# Minibinder interface with a bacterial SCP-like extracellular protein

The target is a bacterial SCP-like extracellular protein, possibly a single domain of it.

Target sequence: MHRIIHRSVAVVLCLCGAVAGGQSTVPGNTGSRVIPSDAQSALDFQNAKRHDVGAPPLQWSVQLAGVAQSWANHLAADENCRLVHTTGGHYGENLFGGAGRPYTALDAAQDWYSEIAQFHYGVLTGSNWSATGHYTQMVWRSTTSVGMGRATCPNGWIVIVAEYDPPGNYIGQKPY

Starting binder sequence: MKLRLEKKDGKYFLYISDDEKTGKFNHILIFTKEGLKEFAKKHFKENFPDLPEKEKKEFEKQLKEVLK

Here is the predicted structure of the unmutated complex.
Amino acid sequence: MHRIIHRSVAVVLCLCGAVAGGQSTVPGNTGSRVIPSDAQSALDFQNAKRHDVGAPPLQWSVQLAGVAQSWANHLAADENCRLVHTTGGHYGENLFGGAGRPYTALDAAQDWYSEIAQFHYGVLTGSNWSATGHYTQMVWRSTTSVGMGRATCPNGWIVIVAEYDPPGNYIGQKPY
Amino acid sequence: MKLRLEKKDGKYFLYISDDEKTGKFNHILIFTKEGLKEFAKKHFKENFPDLPEKEKKEFEKQLKEVLK
Repeated sequence: MHRIIHRSVAVVLCLCGAVAGGQSTVPGNTGSRVIPSDAQSALDFQNAKRHDVGAPPLQWSVQLAGVAQSWANHLAADENCRLVHTTGGHYGENLFGGAGRPYTALDAAQDWYSEIAQFHYGVLTGSNWSATGHYTQMVWRSTTSVGMGRATCPNGWIVIVAEYDPPGNYIGQKPY
Repeated sequence: MKLRLEKKDGKYFLYISDDEKTGKFNHILIFTKEGLKEFAKKHFKENFPDLPEKEKKEFEKQLKEVLK
């Protein structure tokens, strides 16, 4: 019993220590309504999943977070929380909506990641984008930056927006 | 479901937006010119089988505009 726990802890701690070396740090001003602890958790989650596939880590962008927050505010004020994409921004964009609890940026990232269950590694085609397109953007190798925003809508719905730069999801390319 | 098509710097952005708050159709896809032509010709119908005719005609209008 003690030998199994000791071995697992030693191996996990050694490997995890390399990741804990401060890969990406969210600044104290995130640029959005996503509080720093949630922004850091959502960034760390995405970067852990990128590490799993050999993609470089994302950096938090205060500028992209401001873009994401402006769009989240628009969805809340003008779209009744419908999940409508920004146009003309030329970023990758993931949208999340939910009601019934105080959804966080981490919750949104976890929901987008859940699409991995449907994912078969290969070239992104026009036949599977709706099942896995949030996941493939999250792990898109050439994307370097992310920012997230959050707004509460009338009737208690929450929208969460992520902006990615450079954008991913090129049809005809592999995500990693 | 709403579709919007934009061109910038030789890239073609298809914005797929979800009217029902489900998140199922909230994606952005990027194409080369030739990839977009192939998608429109060979793959559009199977990817959007329930798209209303009005939205389909609007997409065809946008497609002609961006391919000029």

All structures and binding effects described here are predicted by computation, not measured in a laboratory.

## The binder's first two strands

The predicted outcome of p.Phe13Met is a large loss of binding relative to the reference, meaning the best design so far, here the starting binder. Binder Phe13 lies against target His90 and Pro167, while the methionine design has no reliable docked structure. A flat ring probably suits these two cyclic residues better than a flexible chain does.

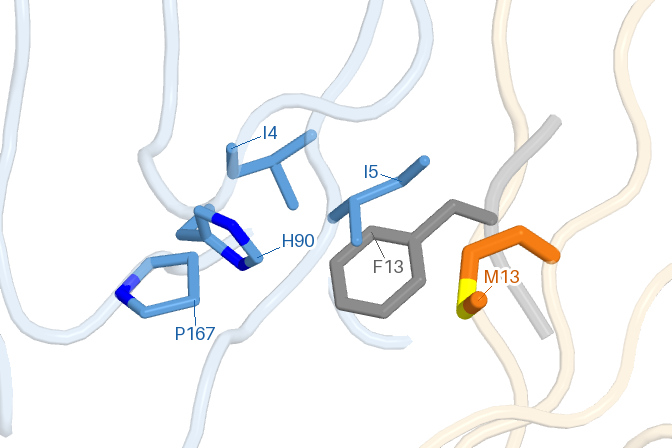
The p.Phe13Met site near target His90 and Pro167, with the old side chain in gray, the new one in orange and target residues in blue. These views use one predicted model apiece and draw its polar contacts as dashes; the discussion ignores those that don't recur across predictions.

Introducing p.Lys11Glu + p.Ile30Leu sharply decreases predicted affinity. In the reference, binder Lys11 on strand 2 touches target Tyr170. Binder Ile30 on strand 3 contacts target Pro167 and Tyr170 and forms backbone hydrogen bonds with Asn169 and Ile171. The variant cannot be placed with confidence, and the charge reversal and the loss of a strand-favoring, beta-branched residue cannot be judged separately.

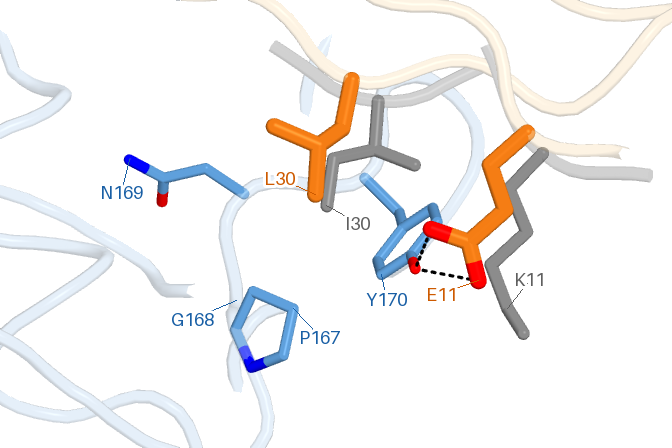
The p.Lys11Glu + p.Ile30Leu edits with target Pro167, Gly168, Asn169 and Tyr170.

Compared with the reference, the p.Glu6Gln variant is expected to bind far more weakly. Binder Glu6, on strand 1, touches target Thr87 and hydrogen-bonds to the backbone of Gly88. Glutamine is similar in size but neutral, and leaves the binding mode uncertain, which suggests that the carboxylate matters.

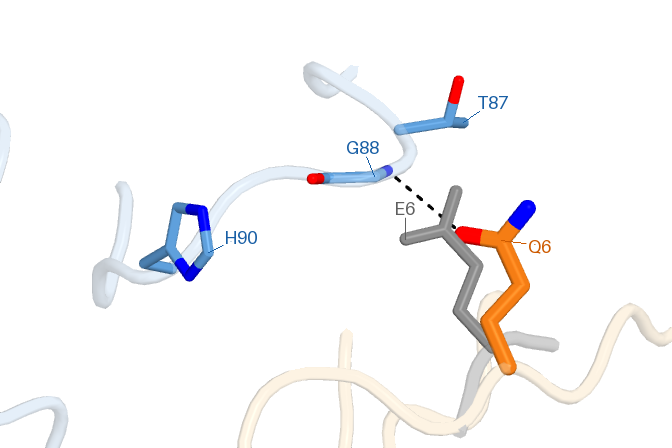
The p.Glu6Gln edit with target Thr87, Gly88 and His90.

## Around target Trp129 and Ile171

The computed outcome of p.Leu29Ala is a large loss of binding. Binder Leu29, on strand 3, bridges target Trp129 and Ile171. Alanine is probably too short to span these hydrophobic side chains, and no dependable complex emerges.

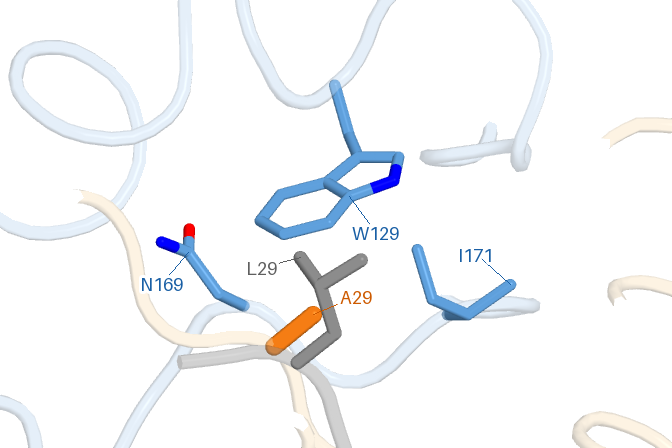
The p.Leu29Ala edit with target Trp129, Asn169 and Ile171.

Introducing p.Asn47Val greatly lowers modelled affinity. Binder Asn47, in the helix, rests against target Trp129 and hydrogen-bonds both to it and to the backbone of Gly126. A valine side chain can form neither bond, a likely reason why the variant finds no convincing position on the target.

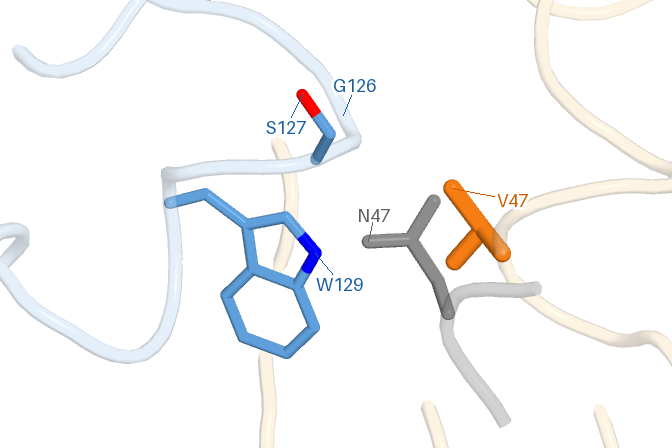
The p.Asn47Val edit with target Gly126, Ser127 and Trp129.

The p.Ile28Ser + p.Ile30Thr variant is predicted to bind about as well as the reference, and is not carried forward. On strand 3, binder Ile28 touches target His85 and Glu93, whereas Ser28 hydrogen-bonds to the Glu93 backbone and, through its own backbone, to Asn169. Binder Thr30 gives up the contact with target Pro167 but keeps Tyr170 and both backbone bonds, and adds a bond to the Gly168 backbone. With other contacts shifting too, new polar bonds appear to offset lost packing.

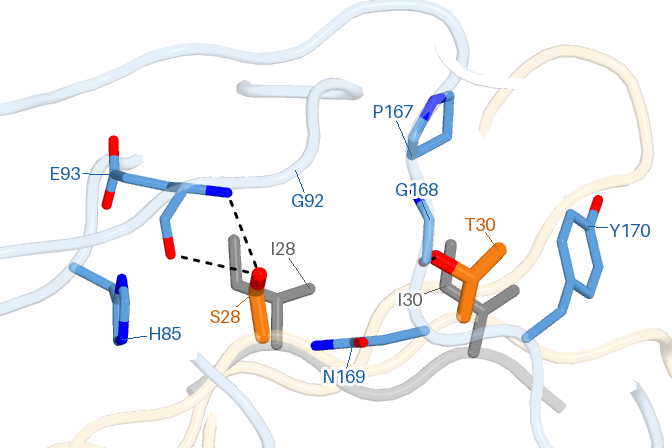
The p.Ile28Ser + p.Ile30Thr edits with target His85, Glu93 and Pro167 through Tyr170.

The predicted outcome of p.Phe31Asn is a steep loss of binding. Binder Phe31, on strand 3, lies against target Ile171, and the asparagine design does not dock reliably. A small amide is presumably a poor partner for that nonpolar side chain.

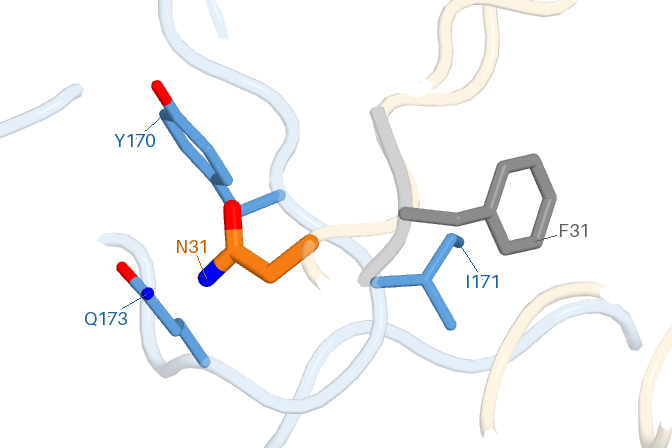
The p.Phe31Asn variant laid onto the reference pose, with target Tyr170, Ile171 and Gln173.

Introducing p.Thr22Leu + p.Asn47Met strongly reduces computed affinity. Binder Thr22, in a loop, only grazes target Leu83, while methionine at binder position 47 lacks the amide that bonds to target Gly126 and Trp129. The variant's placement is uncertain. The result echoes p.Asn47Val, although Leu22 may also contribute.

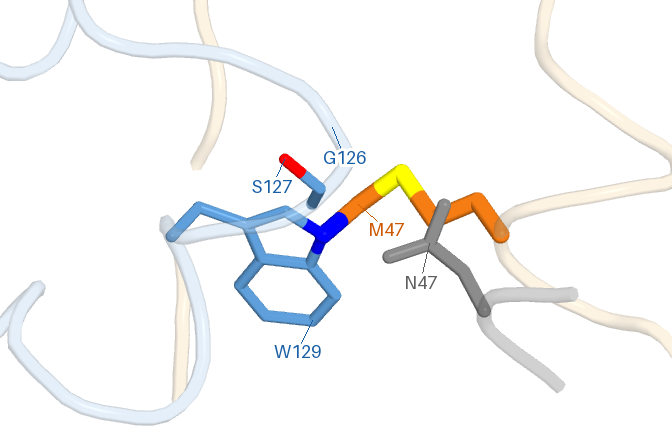
The p.Asn47Met edit with target Gly126, Ser127 and Trp129.

## Strand 2 and its surroundings

Against the reference, the p.Ser17Asn + p.Gly35Val variant is predicted to bind tighter, and it becomes the new reference. Like serine, binder Asn17 on strand 2 touches target Val84 and hydrogen-bonds to the His85 backbone, but it also lies against His85. In the binder helix, Gly35 has no lasting target contact, whereas Val35 reaches target Ile171 and may also stabilize the helix. Nearby, the backbone of binder Gly23 gains a bond to target His134, while binder Asn26 replaces Asp18 in bonding to the target Leu83 backbone. Either edit, or both, could account for the gain.

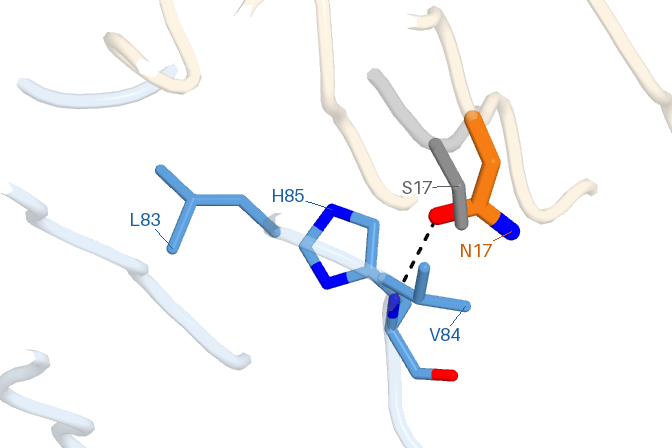
The p.Ser17Asn edit with target Leu83, Val84 and His85.

The modelled outcome of p.Asn17Leu + p.Lys24Asn is a large loss of binding, with no trustworthy docked structure. Binder Lys24, in a loop, only brushes target Ser130 and His134. Leucine at binder position 17 cannot make the side-chain hydrogen bond to the target His85 backbone that serine and asparagine both allow. That is a plausible cause, but it is not isolated.

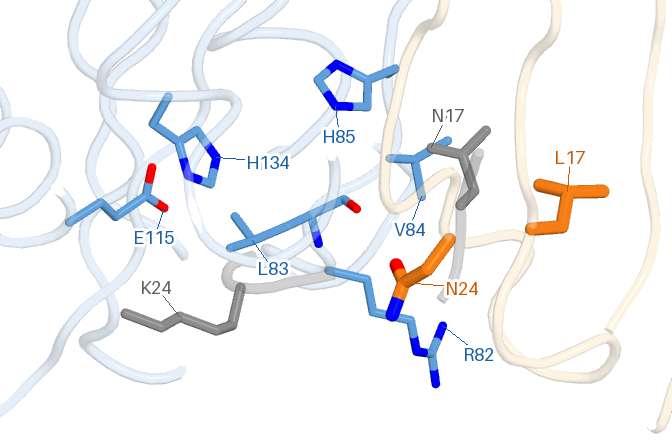
The p.Asn17Leu + p.Lys24Asn edits with target Leu83, Val84, His85 and His134.

Introducing p.Ile16Thr + p.Phe48Gln sharply decreases predicted affinity. Binder Ile16 on strand 2 and Phe48 in the loop after the helix both touch target Trp129. Thr16 keeps its contact, but Gln48 does not, and binder Asn47 loses its hydrogen bond to that tryptophan. Together, the two polar residues probably weaken the hydrophobic cradle around its ring.

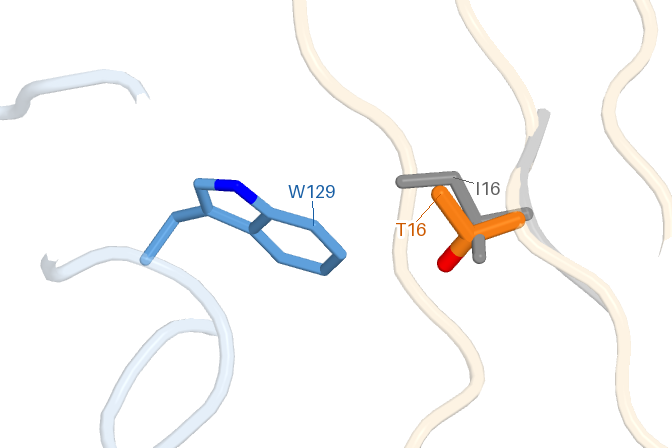
The p.Ile16Thr edit with target Trp129.

Compared with the reference, the p.Phe25Leu variant is expected to bind tighter, and it becomes the reference. Binder Phe25, in the loop before strand 3, has only a marginal contact with target Trp129 at this stage, and Leu25 has no steady one. Binder His43 comes to rest against target Gly126, while binder Asn47 loses its packing there. These small shifts do not clearly explain the gain.

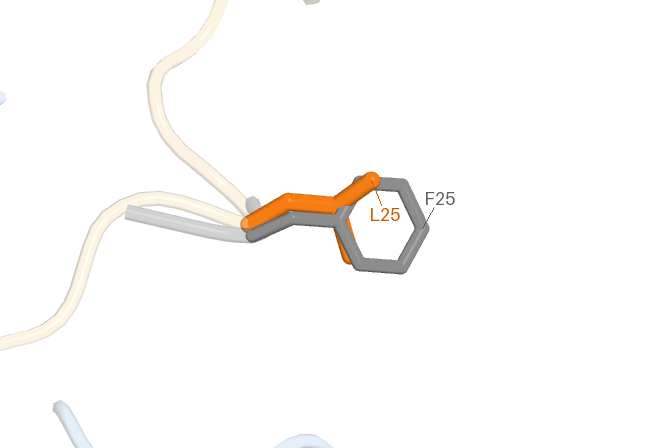
The p.Phe25Leu edit, with no target residue close enough to be drawn.

## The binder's helix and flanking strands

The predicted outcome of p.Phe31Leu + p.Glu46Asp is a loss of binding. Binder Leu31 still touches target Ile171, as phenylalanine does. In the helix, binder Glu46 hydrogen-bonds to target Ser127, but the shorter Asp46 makes no steady contact. The loss could reflect that missing bond, the smaller side chain at position 31, or both.

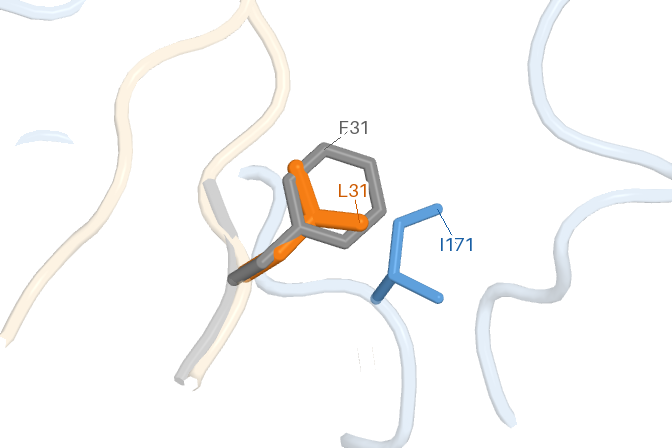
The p.Phe31Leu edit with target Ile171.

Introducing p.His43Asn leaves computed affinity about unchanged, so the reference stays. Binder His43, in the helix, touches target Gly126 and hydrogen-bonds to Ser127. Asn43 retains only the Gly126 contact, which suggests that this particular bond contributes little.

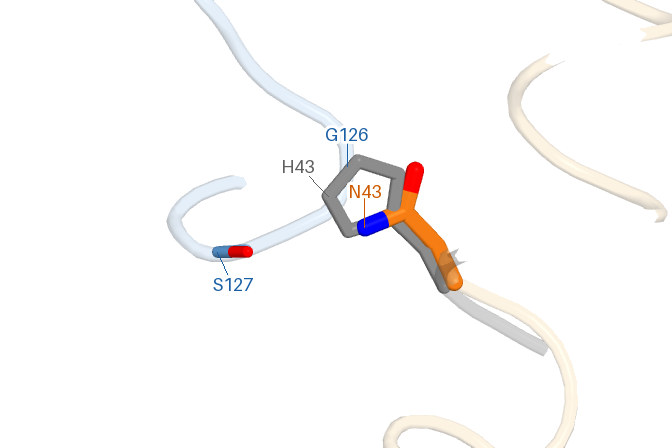
The p.His43Asn edit with target Gly126 and Ser127.

The p.Phe39Tyr variant is predicted to bind far more weakly than the reference. Both rings at this binder helix position lie against target Gly126, so the contacts do not explain the drop. The added hydroxyl may be crowded, or buried without a partner.

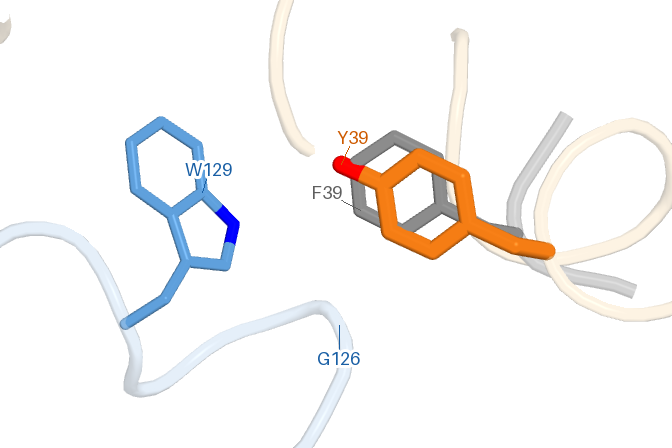
The p.Phe39Tyr edit with target Gly126 and Trp129.

The modelled outcome of p.Thr22Asn + p.His43Asn is no real change in binding, and neither edit is kept. Binder Asn22 skims target Leu83 just as threonine does, and binder Asn43 again keeps target Gly126 while losing the Ser127 bond. Binder Tyr15 picks up a contact with target Thr86. Both edited positions seem to tolerate a small amide.

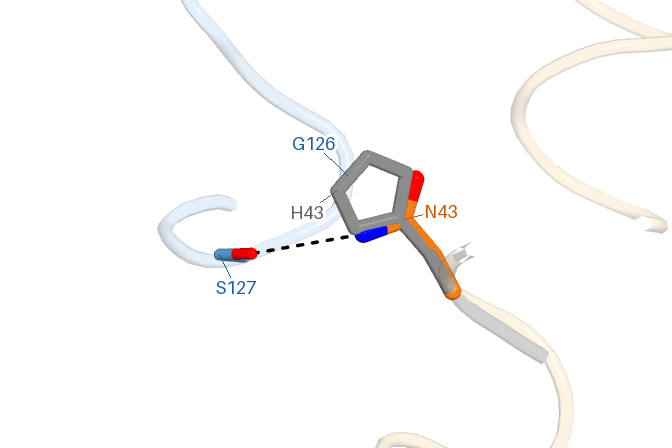
The p.His43Asn edit with target Gly126 and Ser127.

Introducing p.Glu6Asn greatly lowers predicted affinity. In the current reference, binder Glu6 hydrogen-bonds to target His90 and the Gly88 backbone. The shorter, neutral Asn6 keeps only the His90 bond, and a new bond from binder Tyr15 to target Gly88 evidently does not compensate. Since glutamine also fares poorly, length alone seems insufficient and the charge probably matters.

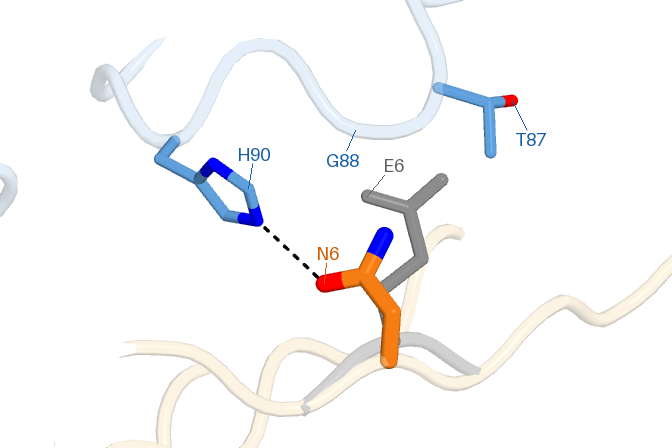
The p.Glu6Asn edit with target Thr87, Gly88 and His90.

## The assembled interface

The best design overall carries p.Ser17Asn + p.Phe25Leu + p.Gly35Val. It is predicted to bind far better than the starting binder, with a confidently modelled interface.

Final binder sequence: MKLRLEKKDGKYFLYINDDEKTGKLNHILIFTKEVLKEFAKKHFKENFPDLPEKEKKEFEKQLKEVLK

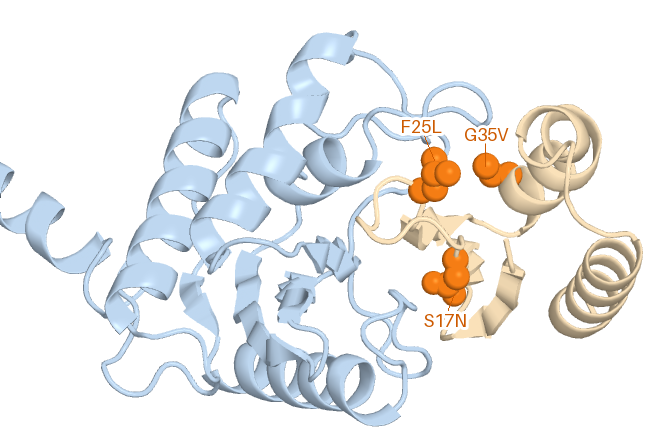
The whole final complex, with the target in pale blue, the binder in pale orange and side chains that differ from the start as orange spheres.

## What the target wants from a binder

The predictions favor hydrophobic cover for target Trp129 and Ile171. Binder Leu29 bridges the two, Ile16 and Phe48 flank the tryptophan, and Phe31 and Val35 meet the isoleucine, although several of these are tested only in paired edits. Phenylalanine is favored at binder position 13, against target His90 and Pro167, and at 39, against target Gly126.

The favored polar anchors are binder Glu6 for target Gly88 and His90, a small hydrogen-bonding residue such as Asn17 for the target His85 backbone, and Asn47 for target Gly126 and Trp129. The backbone of binder residue 30 pairs with target Asn169 and Ile171.

There is more freedom at binder positions 22 and 43, and at 28 and 30 when changed together to serine and threonine, while leucine is preferred to phenylalanine at 25. The predictions argue against neutral amides at 6, nonpolar residues at 47, methionine at 13, alanine at 29, asparagine at 31 and tyrosine at 39.